# A nanobody against a Nevevirus VRR-NUC domain protein

The target is a VRR-NUC domain-containing protein from Nevevirus, possibly a single domain of it, and the binder is a nanobody (VHH). All structures here are computer models, so every effect on binding is a prediction and not a measurement.

Target sequence: MNEAKFQNTVLKPRIKDTFPGCIVMKNDPNIIQGIPDLTVLYQDKYALLEVKKSRTAPHQPNQDYYIEEVQNMGGYARFVYPENIEEVLADMNLWFNK

Starting design: QVQLVESGGGLVRTGGSLRLSCAASGSGSRFGSMKWYRQAPGLQREWIATIYRFGGAKYASSVEGRFTGSRENEETVYLYLNNLEPEDTAVYYCEVEKLASSRLYWGQGTQVTVSS

Residues are numbered sequentially along each chain, without an antibody numbering scheme.

The starting design brings all three CDR loops to a surface of helix and strand. In CDR1, Arg30 lies against target Gln71 and hydrogen-bonds to its backbone, while Ser33 and Lys35 meet target Glu87 through hydrogen bonds and a salt bridge. In CDR2, Tyr52 rests on target Glu87 and Leu94, and Phe54 on target Tyr76, Asp91, Leu94, Trp95 and Lys98.

In CDR3, Glu97 forms a salt bridge with target Arg78 and a hydrogen bond with Tyr81, although it also sits near the like charge of target Glu87. Binder Leu99 contacts target Gln71 and Arg78, binder Ala100 meets target Glu68, and binder Leu104 leans on target Arg55.

## Trial 1: S102D + L104D

Placing two aspartates in CDR3 is computed to be unfavorable, and the starting design stays. Beforehand, binder Ser102 only grazes target Arg55, His59, Phe79 and Tyr81, and binder Leu104 lies against Arg55. The variant cannot be placed reliably, so its contacts are unknown. Carboxylates might seem good partners for an arginine, but they are costly to strip of water beside aromatic rings. That may be the difficulty, though neither edit can be blamed individually.

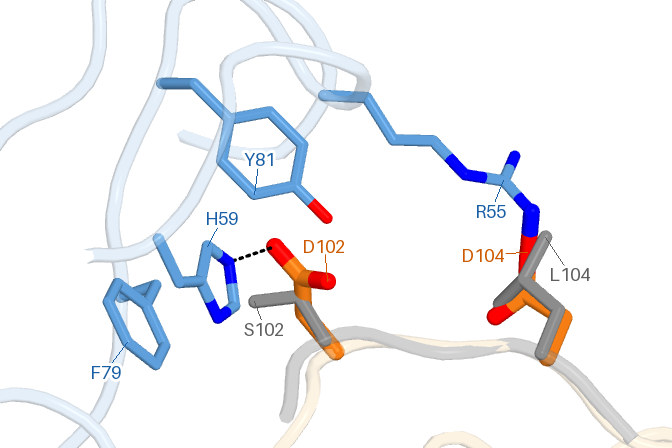
S102D + L104D near target Arg55, His59, Phe79 and Tyr81, with old side chains in gray, new ones in orange and target residues in blue. These views use one predicted model apiece and draw its polar contacts as dashes; a bond that most other predictions lack is treated as absent in the text.

## Trial 2: S33T + L99Y

This pair, in CDR1 and CDR3 respectively, is computed to be favorable and becomes the best design so far. Binder Thr33 keeps a hydrogen bond and close contact with target Glu87, though the backbone bond made by serine is gone. Binder Tyr99 retains leucine's contacts with target Gln71 and Arg78, extends to Tyr76, and hydrogen-bonds to Arg78 and Asp91. Tyrosine plausibly suits this mixed surface because it offers a broad ring with a polar tip.

Nearby, binder Glu97 trades its bond to target Tyr81 for a salt bridge with Arg55, which the backbone of binder Ser102 now also reaches. The trial does not divide the credit between the edits.

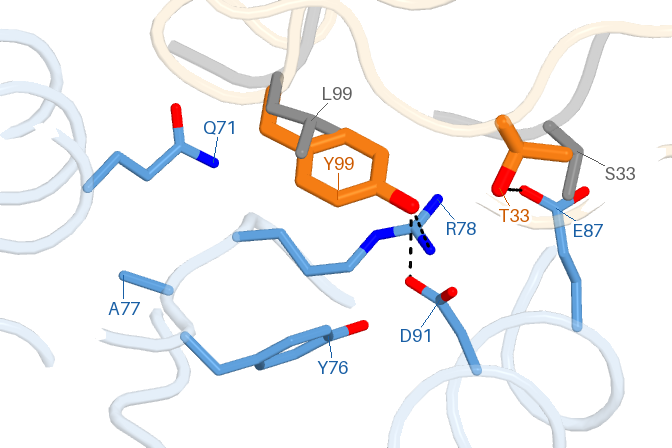
S33T + L99Y with target Gln71, Tyr76, Arg78, Glu87 and Asp91.

## Trial 3: S102F

Phenylalanine at CDR3 position 102 is computed to be unfavorable and is not kept. Binder Ser102 touches target Phe79 and makes a backbone hydrogen bond to Arg55. The new ring covers more of the target, spanning Arg55, His59, Phe79 and Tyr81, but the backbone bond disappears, as does the salt bridge from binder Glu97 to Arg55. The bulky ring may win its contacts by displacing the loop.

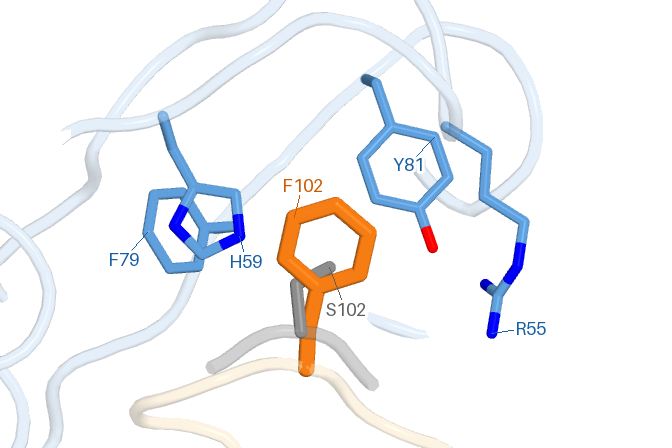
S102F beside target Arg55, His59, Phe79 and Tyr81.

## Trial 4: T33A

The CDR1 edit T33A is computed to be unfavorable, so threonine remains. Binder Ala33 still touches target Glu87 but has no hydroxyl to offer its carboxylate, and the hydrogen bond is lost. Binder Tyr52 also leaves target Asp91, and binder Ser102 leaves target Phe79. A small hydrogen-bond donor appears to suit this acidic spot better than a methyl group.

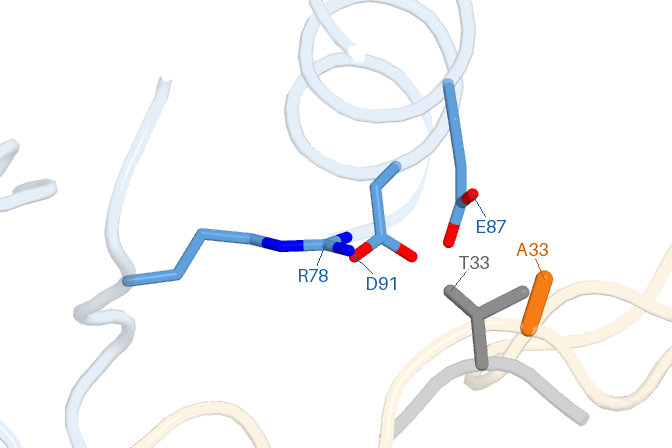
T33A with target Arg78, Glu87 and Asp91.

## Trial 5: S102V

With valine at CDR3 position 102, the change is computed to be about neutral, and serine stays. Binder Val102 reaches target Arg55, His59, Phe79 and Tyr81, as phenylalanine does, yet preserves the backbone hydrogen bond to Arg55. The salt bridge from binder Glu97 to Arg55 is again lost. The comparison suggests that a modest side chain fits without disturbing the backbone, but the extra nonpolar contact brings no net gain.

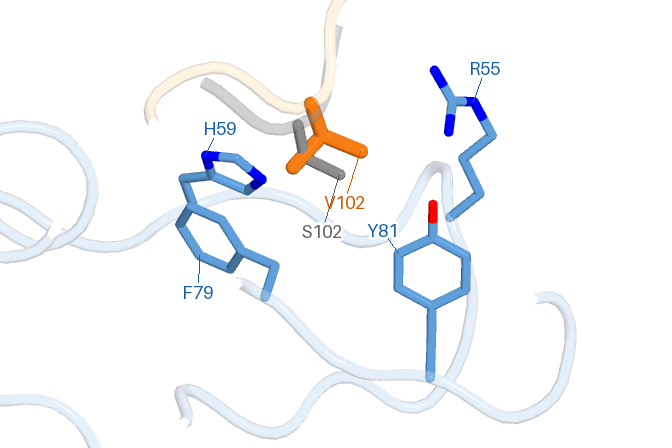
S102V beside target Arg55, His59, Phe79 and Tyr81.

## Trial 6: Y99A

Cutting CDR3 Tyr99 back to alanine is computed to be unfavorable, and the edit is dropped. The ring's contacts with target Gln71, Tyr76 and Arg78 go, along with the hydrogen bonds to Arg78 and Asp91. Alanine merely brushes the surface. Binder Ser102 also lets go of target Arg55 and Phe79, although binder Glu97 regains its bond to target Tyr81. The tyrosine seems both to grip the target and to steady the rest of its loop.

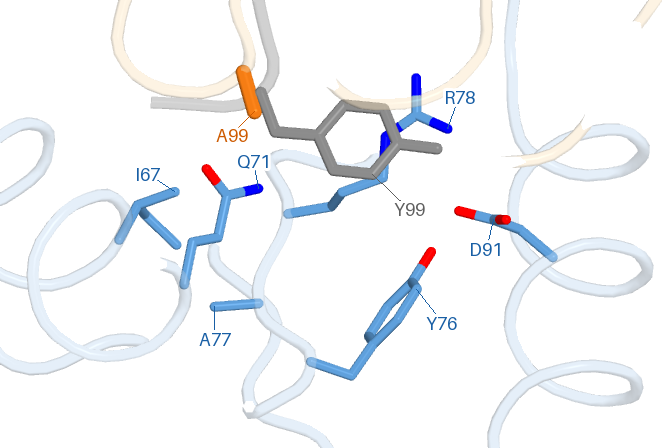
Y99A with target Ile67, Gln71, Tyr76, Arg78 and Asp91.

## Trial 7: G55S

In CDR2, G55S is computed to be unfavorable, leaving the best design so far unchanged. Glycine and serine alike only skim target Leu94. Binder Arg53 gains a backbone hydrogen bond to target Asp91 and binder Phe54 gains contact with Leu94, while CDR3 loses its polar links to target Arg55. The local contacts do not explain the result. Glycine may allow a backbone turn that serine adopts less easily.

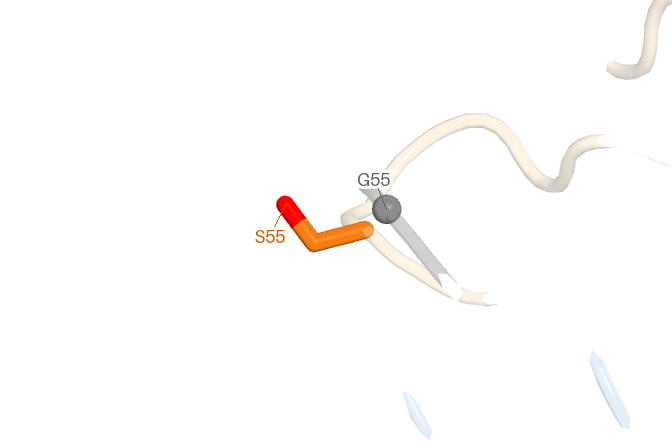
G55S, with no target residue close enough to be drawn.

## Trial 8: G28F + E97T

Together, these edits in CDR1 and CDR3 are computed to be strongly unfavorable, and neither is retained. Binder Gly28 lies at the margin near target Glu68, whereas binder Glu97 forms salt bridges with target Arg55 and Arg78. No dependable model of the new complex emerges. Threonine would relieve the repulsion from target Glu87 but cannot form salt bridges, and phenylalanine could crowd or reshape CDR1. Either edit, or both, could be responsible.

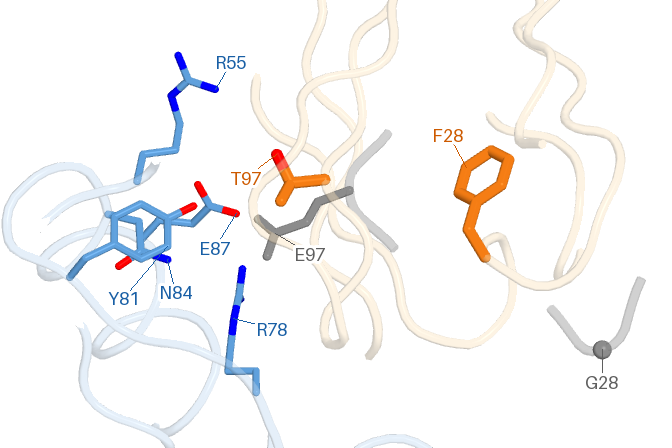
G28F + E97T, with target Arg55, Arg78, Tyr81, Asn84 and Glu87 drawn.

## Trial 9: S101K

The CDR3 edit S101K is computed to be essentially neutral and is not carried forward. Binder Ser101 sits loosely near target His59, Asp64 and Phe79, and lysine stays at the fringe of His59 and Asp64. No salt bridge forms with the aspartate. The amine probably remains in water, where a nearby opposite charge offers little.

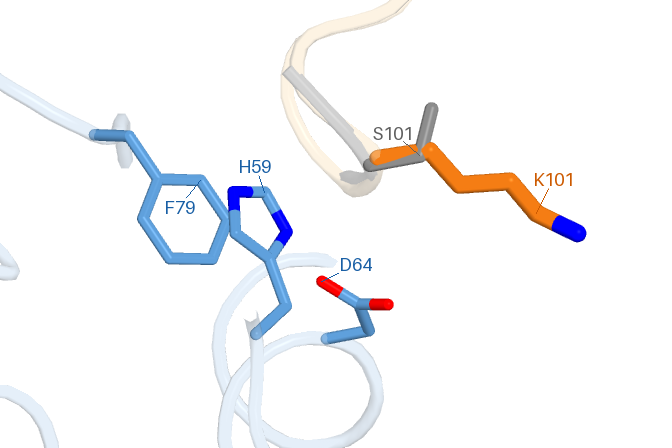
S101K near target His59, Asp64 and Phe79.

## Trial 10: R53K + Y99I

This combination of CDR2 and CDR3 edits is computed to be unfavorable and is set aside. Binder Lys53 gains a hydrogen bond to target Gln71, which arginine only approaches. Binder Ile99 keeps contact with target Gln71 and Arg78, but loses Tyr76 and the hydrogen bonds to Arg78 and Asp91. Given Y99A, the missing tyrosine is a likely cause, although the effect of lysine is not isolated.

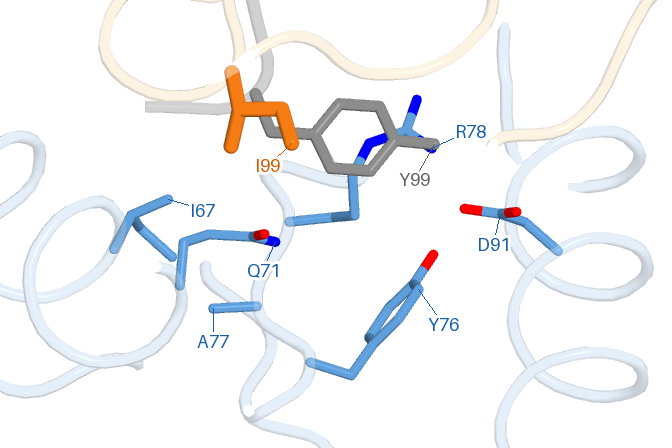
The Y99I edit with target Ile67, Gln71, Tyr76, Arg78 and Asp91.

## Trial 11: Y99N

Asparagine at CDR3 position 99 is computed to be strongly unfavorable, so tyrosine stays. Binder Asn99 makes only glancing contact with target Ile67, Gln71 and Phe79, and reproduces none of the tyrosine's hydrogen bonds. Binder Thr33 picks up a bond to target Arg78, but CDR3 loses its links to target Arg55. Polarity alone seems insufficient here. The amide is probably too short to reach the hydroxyl's partners, and partly burying it without partners could explain why it fares worse than alanine.

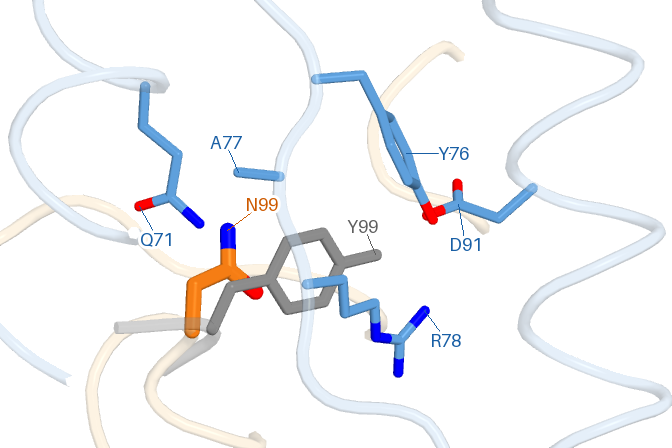
Y99N with target Gln71, Tyr76, Arg78 and Asp91.

## Trial 12: F54A

Trimming CDR2 Phe54 to alanine is computed to be favorable, and the variant becomes the best design so far. The ring's contacts with target Tyr76, Trp95 and Lys98 give way to a small contact with Leu94. Meanwhile, neighboring binder Arg53 settles against target Tyr76 and hydrogen-bonds to Gln71 and the Gly75 backbone. The ring may have been holding CDR2 away from a closer fit. The salt bridge from binder Glu97 to target Arg55 is lost here too, which suggests that it is dispensable.

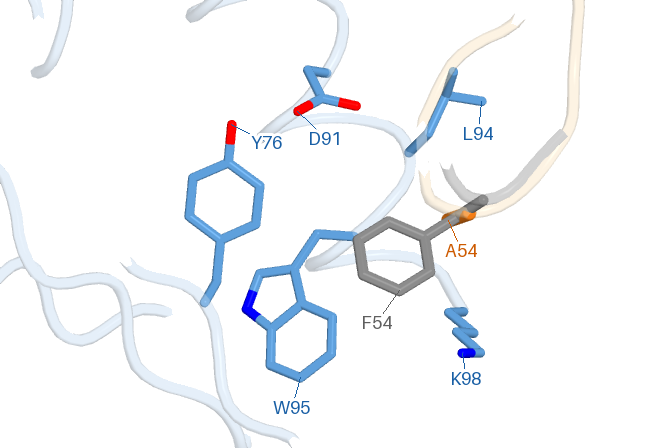
F54A with target Tyr76, Asp91, Leu94, Trp95 and Lys98.

## Trial 13: G56H

A histidine at CDR2 position 56 is computed to be strongly unfavorable, and glycine is retained. Binder Gly56 is only lightly in contact with target Leu94, and the variant's placement is too uncertain to yield contacts. The imidazole may crowd the target helix, or the loop may need glycine's backbone freedom. A residue with little direct contact can still matter.

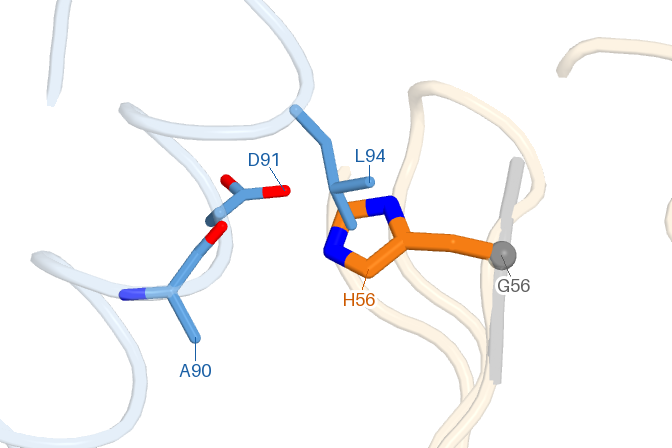
G56H laid onto the earlier design's pose, near target Ala90, Asp91 and Leu94.

## Trial 14: R53Q

The CDR2 edit R53Q is computed to be favorable and joins the best design so far. Binder Gln53 preserves arginine's hydrogen bond to target Gln71 and its backbone bond to Asp91. It gives up contact with target Tyr76 and the bonds to the Gly74 and Gly75 backbone.

CDR1 adjusts in turn: binder Arg30 shifts from the backbone of target Gln71 to that of Gly74, and binder Ser29 comes to rest on target Glu68. A shorter, neutral side chain may ease crowding and repulsion between the binder's arginines, leaving the target's glycine loop to Arg30.

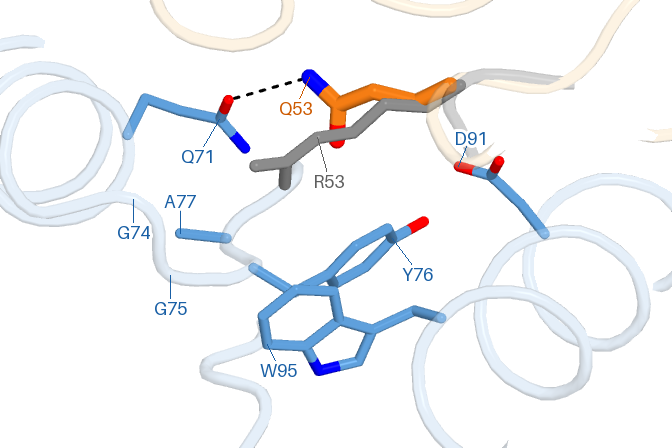
R53Q with target Gln71, Gly74, Gly75, Tyr76 and Asp91.

## Trial 15: Y52R

Exchanging CDR2 Tyr52 for arginine is computed to be strongly unfavorable, and the edit is discarded. The tyrosine lies along a target helix, over Ala90, Asp91 and Leu94, while the arginine variant finds no well-defined position. Although target Glu87 and Asp91 are acidic, the patch beneath the ring is largely nonpolar. A flat aromatic face probably covers it better than a flexible, charged chain.

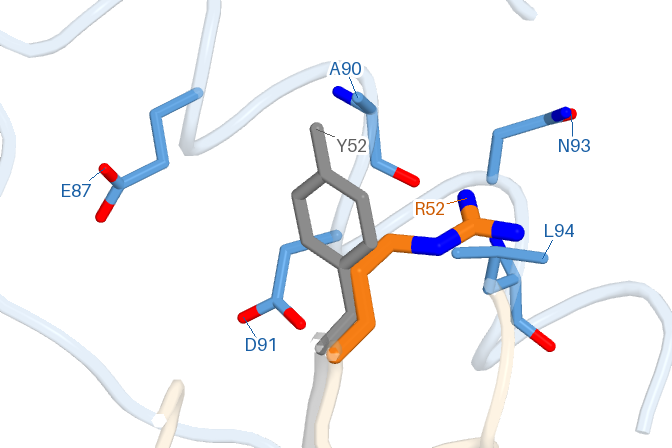
Y52R laid onto the earlier design's pose, near target Glu87, Ala90, Asp91 and Leu94.

## Trial 16: S29N + S102I

These edits in CDR1 and CDR3 are computed to be strongly unfavorable as a pair, and neither is kept. Binder Ser29 hydrogen-bonds to target Glu68 through both its backbone and its hydroxyl, while binder Ser102 by now only skirts target His59, Phe79 and Tyr81. The new complex cannot be modeled with confidence. Asparagine may spoil the close fit to Glu68, and isoleucine may be too bulky, but their effects cannot be separated.

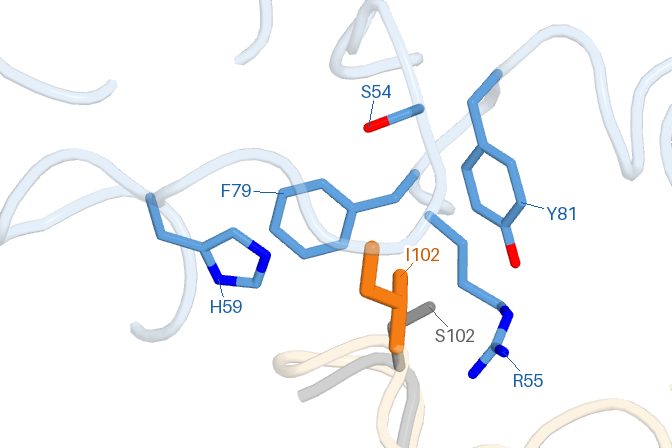
The S102I edit with target Arg55, His59, Phe79 and Tyr81.

## The final design and what the target favors

The best design overall carries S33T + R53Q + F54A + L99Y. It is computed to be far more favorable than the start, and its interface is predicted with confidence.

Final design: QVQLVESGGGLVRTGGSLRLSCAASGSGSRFGTMKWYRQAPGLQREWIATIYQAGGAKYASSVEGRFTGSRENEETVYLYLNNLEPEDTAVYYCEVEKYASSRLYWGQGTQVTVSS

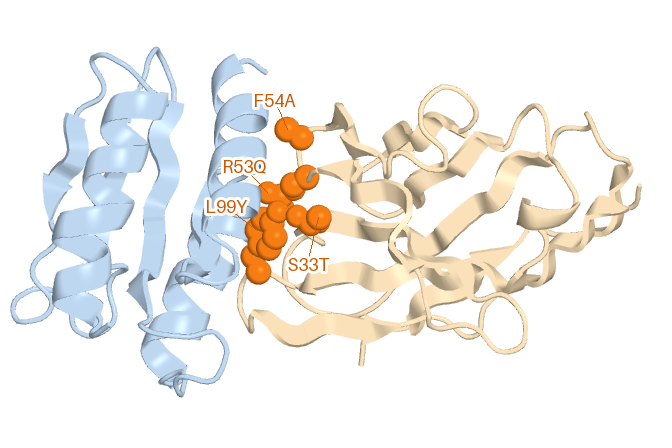
The whole final complex, with the target in pale blue, the binder in pale orange and side chains that differ from the start as orange spheres.

The predictions favor a tyrosine at binder position 99, with its ring against target Tyr76 and Arg78 and hydrogen bonds to Arg78 and Asp91. In CDR2, they favor an aromatic ring at 52 over target Ala90 and Leu94, a neutral amide at 53 facing target Gln71, and a small residue at 54.

Polar contacts surround this center in the final model. Binder Ser29 pairs with target Glu68, binder Arg30 with target Gln71 and the Gly74–Gly75 backbone, binder Lys35 with target Glu87, and binder Glu97 with target Arg78. None of these binder residues is tested alone. A hydroxyl at binder position 33 is preferred to alanine when tried, although it is not among the final model's main contacts.

The predictions disfavor shortening binder Tyr99, putting arginine at 52, replacing the glycines at 55 and 56, and placing a large ring at 54 or 102. Charges introduced merely because an opposite charge lies nearby bring no predicted benefit. Overall, the models favor aromatic rings where they fit, and compact side chains that let the neighboring loops settle against the target.